The target is an anti-sigma factor antagonist from Acidobacteriota.

Target sequence: MRARAMQASVRQSGNATIVDVVGDIDLENSPRLRKTLLEALRQAPRVIVNLQQVGYIDSSGIASLVEGLKESQTRKTRFILFGLSKAAREVFRLTRLIHVFEVYETEEQALAA

Starting minibinder sequence: MLFRLFKDFDRKEIVLYLAYYLYRYLLRRTKHKNSKELKRYYKAFMRLYKKYGDDFKKFIKENFA

Computed backbone of the complex, before any changes:
């Protein structure tokens, strides 16, 4: 029985696909997140990842996001994050990735981008 | 900077680089004190180290030496 199950669900808002992620992102579940992100990027001109309910993200989770970003550049789609927690934002800052991604605080901001 | 490096990396390489970079950076720069957050990242690093063994050691030597 999983104590820290991650869920990633997909919804549409205009021309954007929003991926809502809930729970910790770690080595066990980051491949599933990667698959969801890449599939969304194949099908929409904008993919927005909602991280508001993600409390922990390690190198494997960040790697899935980096792979999403790489794919978005190949496809010339937009790949946007919003809702980084304080802890996750610090991790992005320490890895020098905070300015590499398009990052917003709210869904409204991400959609208006 | 890091993203340009990652353009040539596969997923395994990205994961290992970030794991060591983050662990090393947290230990070296600002938080020398032991914390719950640092311990969790240490455990994540050690899981990868055990999973990839000598490949990880070689990767670290080549990219962080």

All structures and outcomes here are model predictions, not experimental measurements.

The first trial shows the binder carrying V15A, which is predicted to fall far short of the incumbent, the best design so far and at this point the starting one. The binder's Val15, in helix 2, rests against target Ser60 and Ala63 while its backbone hydrogen-bonds to Ser59. With alanine, no reliable complex emerges. The smaller side chain probably leaves this close-fitting spot underfilled.

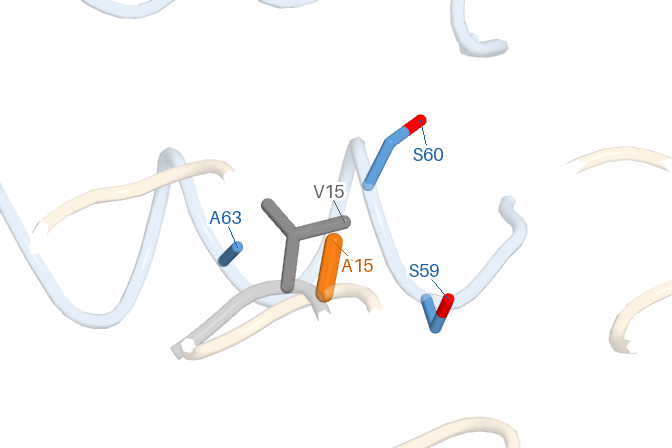
V15A is shown beside target Ser59, Ser60 and Ala63, with the old side chain gray, the new one orange and target residues blue. Throughout, dashed lines are the polar contacts of just the one model drawn; the text follows the consensus of the predictions, so the two can differ.

The predicted binding outcome for I14Y, against the incumbent, is a large loss. Ile14 of binder helix 2 covers target Ala63 and Val66. Tyrosine keeps Ala63 and hydrogen-bonds to Glu67, but gives up Val66. The bond from the binder's Phe9 backbone to target Lys70 also goes, along with packing against target Arg34 and Val91, suggesting that the bulky ring disturbs the wider fit.

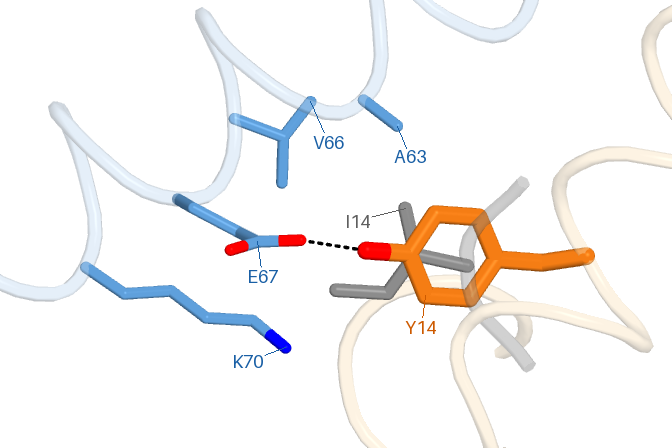
I14Y is shown with target Ala63, Val66, Glu67 and Lys70.

Next comes A19Y, and the resulting binder is expected to be much looser than the incumbent. Ala19, also in binder helix 2, only grazes target Ser59, and the tyrosine variant cannot be placed with confidence. A light contact need not mean spare room: alanine may suit this position because it is small.

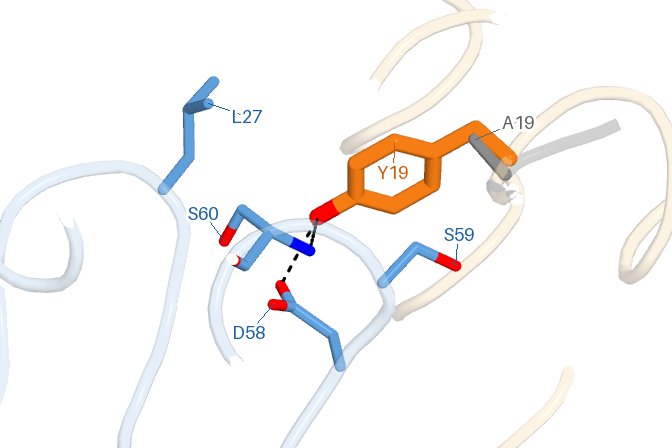
A19Y is shown with target Leu27, Asp58, Ser59 and Ser60.

Relative to the incumbent, E37L+Y41F is predicted to bind about the same, so neither replacement is kept. In binder helix 3, Glu37 just brushes target Ala87, whereas leucine lies against Tyr56. Phenylalanine preserves the contacts of binder Tyr41 with target Tyr56, Asp58 and Val91 but loses its hydrogen bond to the Ile57 backbone. Binder Tyr21 gains a bond to the target's Leu94 backbone. The hydroxyl at position 41 may be dispensable, or the new contacts may offset its loss.

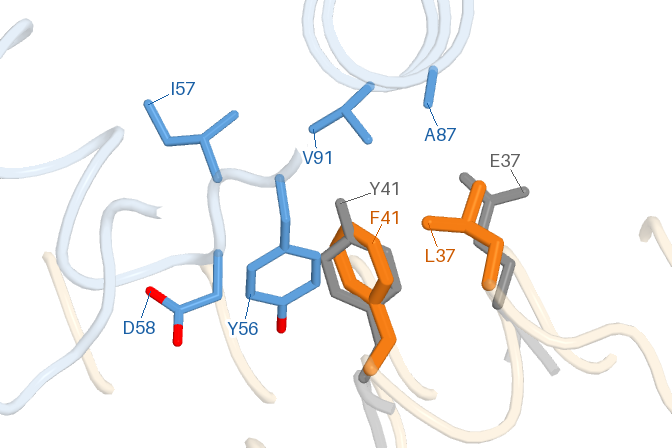
E37L+Y41F is shown with target Tyr56, Ile57, Asp58, Ala87 and Val91.

With K51W, the modelled binder appears to hold the target less tightly than the incumbent does. Neither lysine nor tryptophan at this helix 3 position touches the target consistently, so the contacts do not explain the decline.

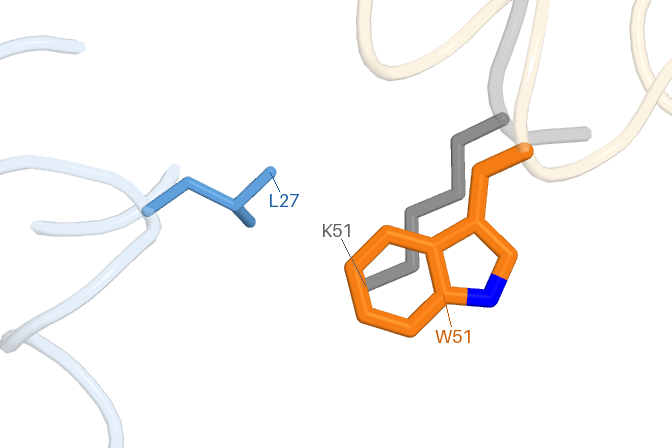
K51W is shown with target Leu27.

In silico, F9Y+R40Y should lower affinity far below the incumbent's. Binder Phe9, in the loop after helix 1, bonds to target Lys70 through its backbone. Binder Arg40, in helix 3, lies against target Tyr56 and forms a salt bridge with Asp24. The variant has no dependable binding mode. Tyrosine cannot supply the charge for that bridge, but this trial cannot separate the two replacements.

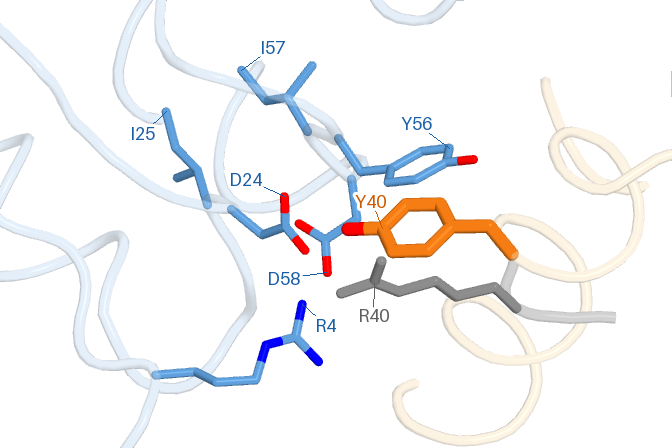
R40Y is shown with target Arg4, Asp24, Tyr56 and Asp58.

Here the binder carries L2M, which is predicted to outperform the incumbent. Leu2, at the start of binder helix 1, touches target Leu97, while methionine touches Thr95 instead. Its flexible, unbranched chain may settle more easily along this edge of the site, though an exchange of partners is only a partial explanation. The L2M design becomes the incumbent.

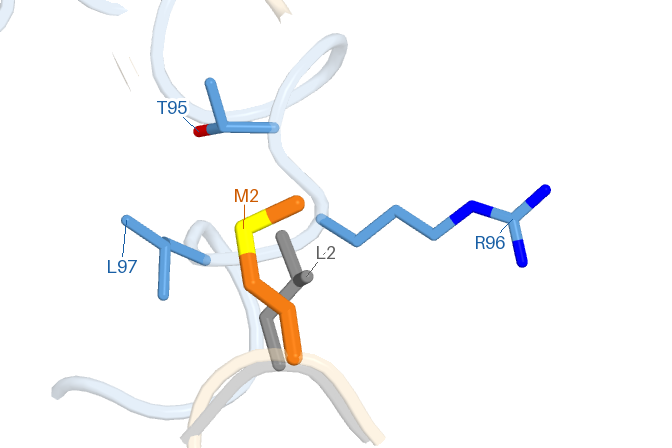
L2M is shown with target Thr95, Arg96 and Leu97.

For R11F+V15I, the computed outcome against the incumbent is a heavy loss. Arg11 of binder helix 2 hydrogen-bonds to target Ser30, Ser64 and the Ser60 backbone, and forms a salt bridge with Glu67, despite lying against the like-charged Arg34. Binder Val15 sits by target Ser59 and Ser60. The variant yields no credible complex. Phenylalanine cannot reproduce arginine's polar network, which makes it the likelier cause, although this pair alone does not establish that.

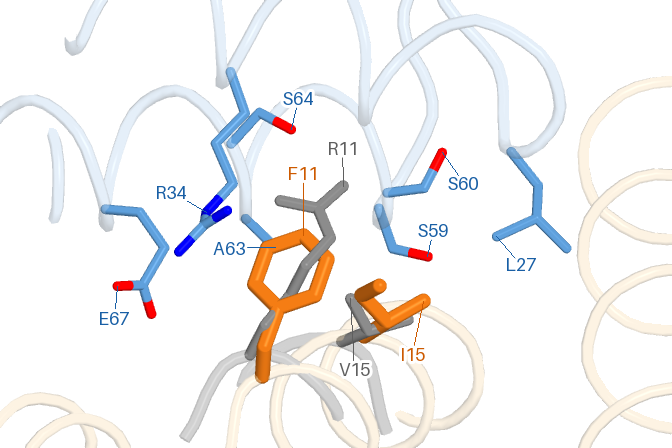
R11F+V15I is shown with target Arg34, Ser59, Ser60, Ser64 and Glu67.

The next trial evaluates R40E+Y41L, and the result is a far looser predicted binder than the incumbent. Its position on the target is uncertain. Glutamate puts a negative charge where binder Arg40 pairs with target Asp24, and leucine removes the ring that spans target Tyr56, Asp58 and Val91, along with the bond to Ile57. Either change could be responsible.

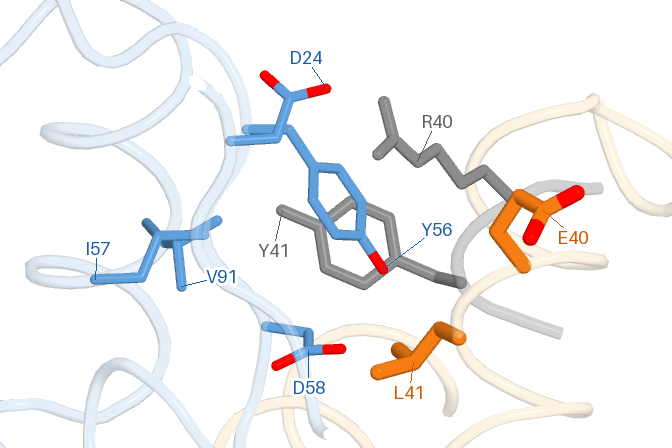
R40E+Y41L, laid onto the earlier design's pose, is shown with target Asp24, Tyr56, Asp58 and Val91.

Compared with the incumbent, L22N is expected to bind much worse. Leu22 of binder helix 2 nestles against target Val91 and Thr95, which asparagine scarcely reaches. A salt bridge appears between binder Arg29 and target Glu90 without rescuing the design. A short, polar amide seems a poor partner for this largely nonpolar patch.

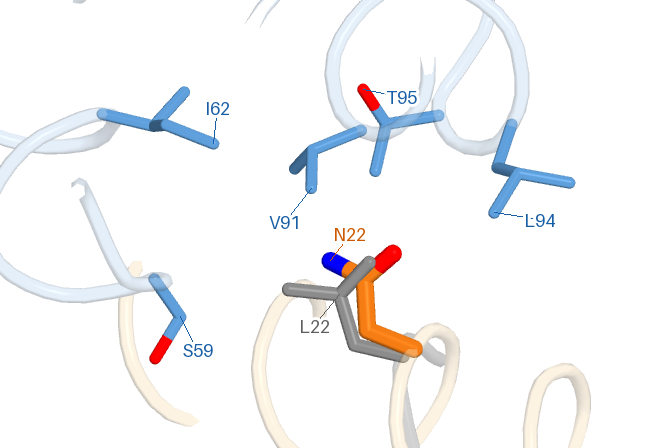
L22N is shown with target Ile62, Val91, Leu94 and Thr95.

With Y41N, the binder appears in the model to bind far less tightly than the incumbent. Asparagine only skims the target stretch from Tyr56 to Ser59, losing tyrosine's contact with Val91 and its bond to the Ile57 backbone. Since phenylalanine is tolerated here alongside E37L, the broad aromatic ring probably matters more than the hydroxyl.

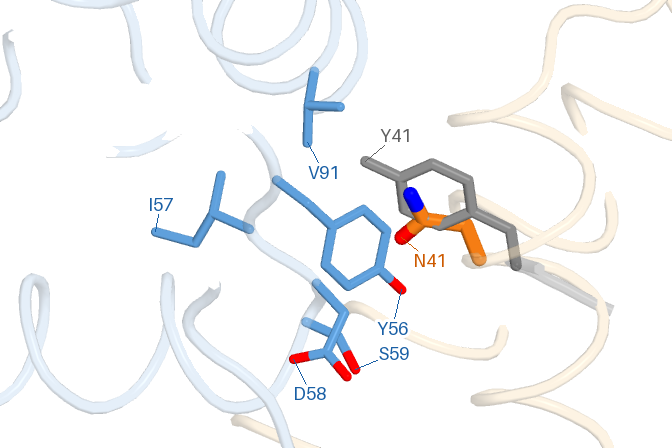
Y41N is shown with target Tyr56, Ile57, Asp58, Ser59 and Val91.

In silico, R40M should sharply reduce affinity relative to the incumbent. Methionine still meets target Tyr56 but cannot form the salt bridge with Asp24. The neighbouring binder Tyr41 also loses its hold on target Tyr56, Ile57 and Asp58. Arginine thus seems to help seat this part of helix 3 as well as making its own contacts.

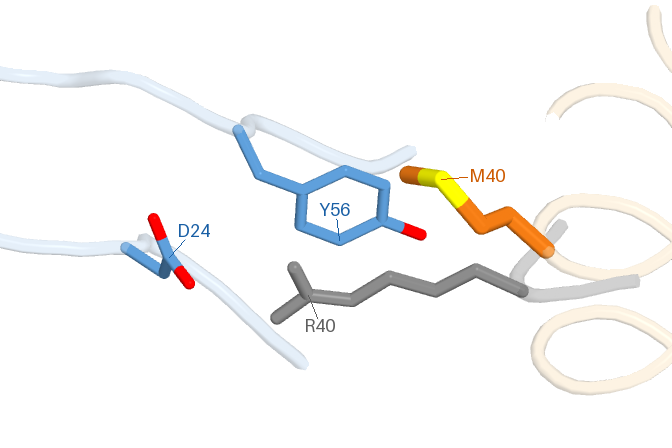
R40M is shown with target Asp24 and Tyr56.

This trial's binder carries I14D, which is predicted to underperform the incumbent by a wide margin. No convincing bound arrangement is found. Aspartate would bring a charge to the nonpolar surface of target Ala63 and Val66, not far from the acidic Glu67. Taken with the tyrosine result, this suggests that binder position 14 needs a hydrophobic side chain of moderate size.

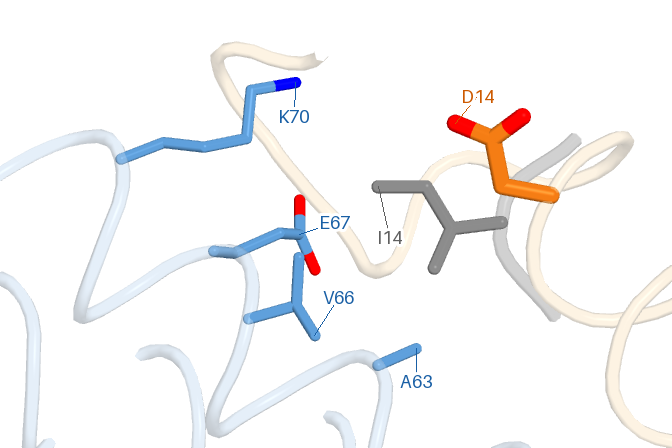
I14D, laid onto the earlier design's pose, is shown with target Ala63, Val66, Glu67 and Lys70.

The predicted outcome for V15I, with the incumbent as the comparison, is a wash, and valine stays. Isoleucine keeps the backbone bond to target Ser59 and the contact with Ser60, and reaches Ala63, which valine no longer does in the incumbent. The position apparently accepts slightly more branched bulk, though not the shrinkage to alanine. The result also points to R11F as the source of the loss in R11F+V15I.

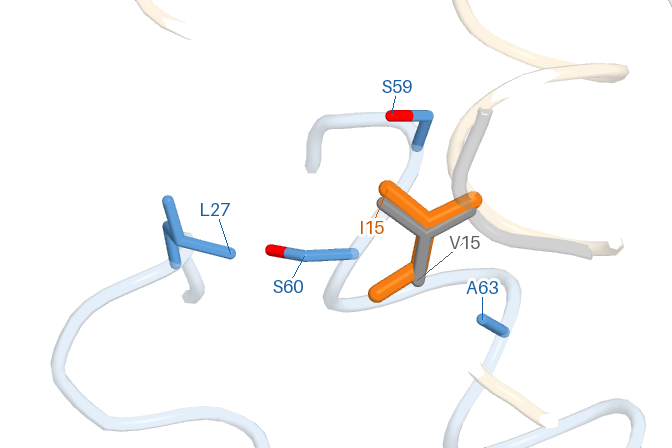
V15I is shown with target Leu27, Ser59, Ser60 and Ala63.

Now R11S is evaluated, and it gives a looser modelled binder than the incumbent. Serine hydrogen-bonds to target Glu67, but the salt bridge and the bonds to Ser30, Ser60 and Ser64 are gone. Binder Val15 loses its bond to target Ser59, while binder Leu18 picks up target Ala63. The penalty is milder than for the phenylalanine variant, perhaps because a small polar group still fits these surroundings, even without arginine's reach.

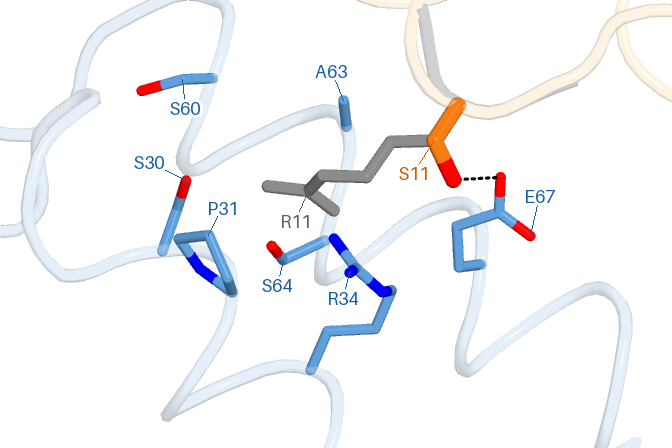
R11S is shown with target Ser30, Arg34, Ser60, Ser64 and Glu67.

Relative to the incumbent, R40K is predicted to bind worse. Lysine stays against target Tyr56 yet makes no salt bridge with Asp24, and binder Ile14 slips from target Val66. Keeping the positive charge costs less than switching to methionine, but the length and flat, forked end of arginine seem necessary to engage the aspartate.

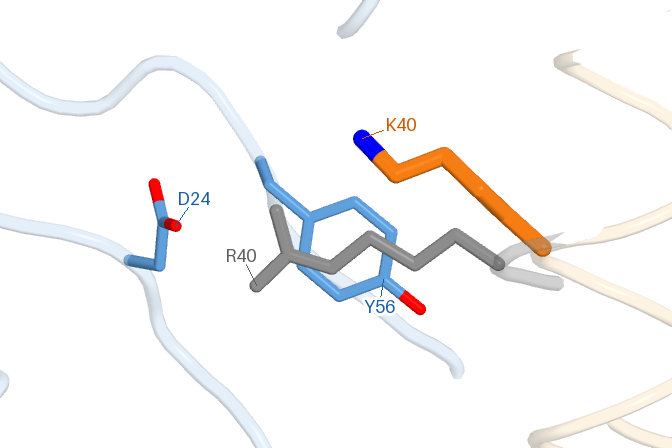
R40K is shown with target Asp24 and Tyr56.

With F6R, the computed affinity falls far below the incumbent's. Phe6 of binder helix 1 covers target Val66 and bonds through its backbone to Lys70, whereas arginine makes no lasting contact. Binder Met2 loses target Thr95, and binder Phe3 loses Val66 and Leu69. New contacts from binder Leu5 to target Val66 and from binder Arg29 to target Leu94 do not compensate. The ring probably anchors the helix on this hydrophobic surface.

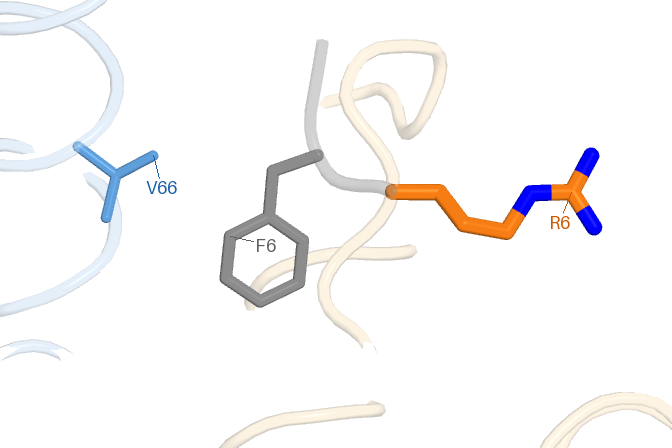
F6R is shown with target Val66.

In silico, L22I+K36P should raise affinity above the incumbent's. Binder Ile22 keeps leucine's contact with target Val91 but not the one with Thr95. Position 36, in binder helix 3, has no persistent target contact as either lysine or proline. The contacts do not account for the gain. Proline might steady the beginning of the helix, or isoleucine might fit better, but neither is tested alone. Both replacements pass into the new incumbent.

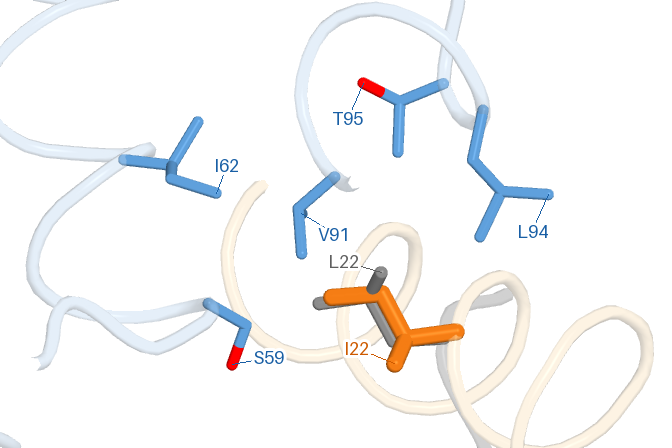
L22I is shown with target Ile62, Val91, Leu94 and Thr95.

Here the binder carries I22R+L48G, which is predicted to bind far more weakly than the incumbent. The model finds no trustworthy placement for it. Arginine brings a long, charged side chain to where binder Ile22 meets target Val91. Glycine removes the contact of binder Leu48 with target Leu27 and may also loosen helix 3. Both are plausible liabilities, and their shares are unknown.

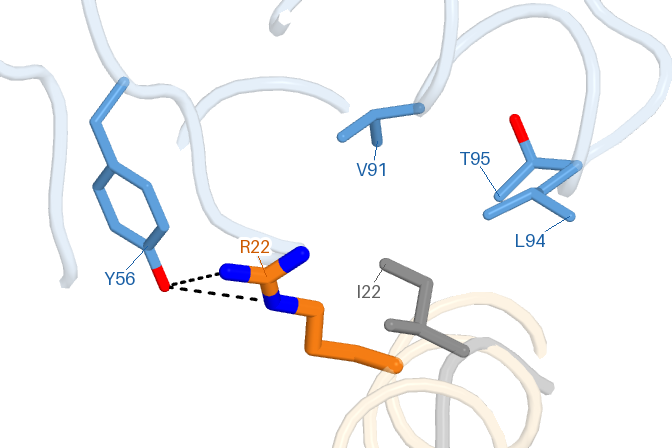
I22R is shown with target Tyr56, Val91, Leu94 and Thr95.

The best design overall carries L2M+L22I+K36P. It is predicted to bind far better than the starting design, with a confidently modelled interface.

Final sequence: MMFRLFKDFDRKEIVLYLAYYIYRYLLRRTKHKNSPELKRYYKAFMRLYKKYGDDFKKFIKENFA

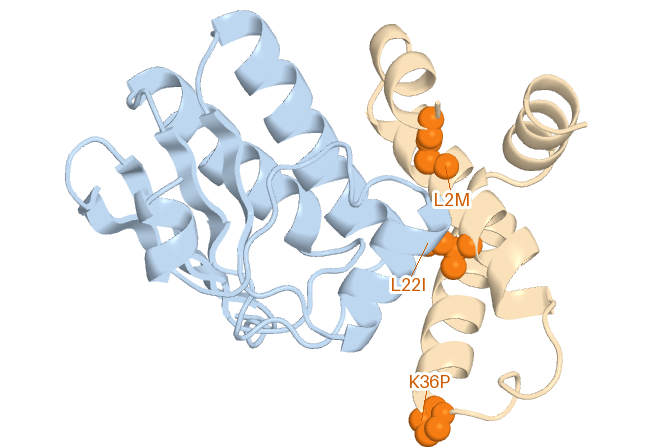
The whole final complex is shown with the target pale blue, the binder pale orange and the side chains that differ from the start as orange spheres.

The predictions favor a binder that covers this target's nonpolar surface with well-sized hydrophobic side chains and meets its acidic residues with arginine. In binder helix 1, they favor methionine over leucine at position 2, near target Thr95, and phenylalanine at position 6, on Val66. Binder Phe3, never varied, spans target Val66, Leu69, Lys70, Gln73 and Val100.

In binder helix 2, the preferences are isoleucine at 14 over target Ala63 and Val66, valine or isoleucine at 15 by Ser59 and Ser60, a small residue at 19, and a branched hydrophobic one at 22 against Val91. Binder Leu18 and Tyr21, also untested, both contact target Thr95. In helix 3, an aromatic ring is favored at 41, across target Tyr56, Asp58 and Val91, while binder Leu48 covers target Leu27. Ile22 and Pro36 are supported only as a pair.

The key polar contacts come from binder Arg11, reaching target Glu67 and the nearby serines, and binder Arg40, pairing with target Asp24, where even lysine falls short. The predictions argue against replacing either arginine, putting polar or charged side chains at binder positions 6, 14 or 22, shrinking 15 or 41, and adding large rings at 14, 19 or 51.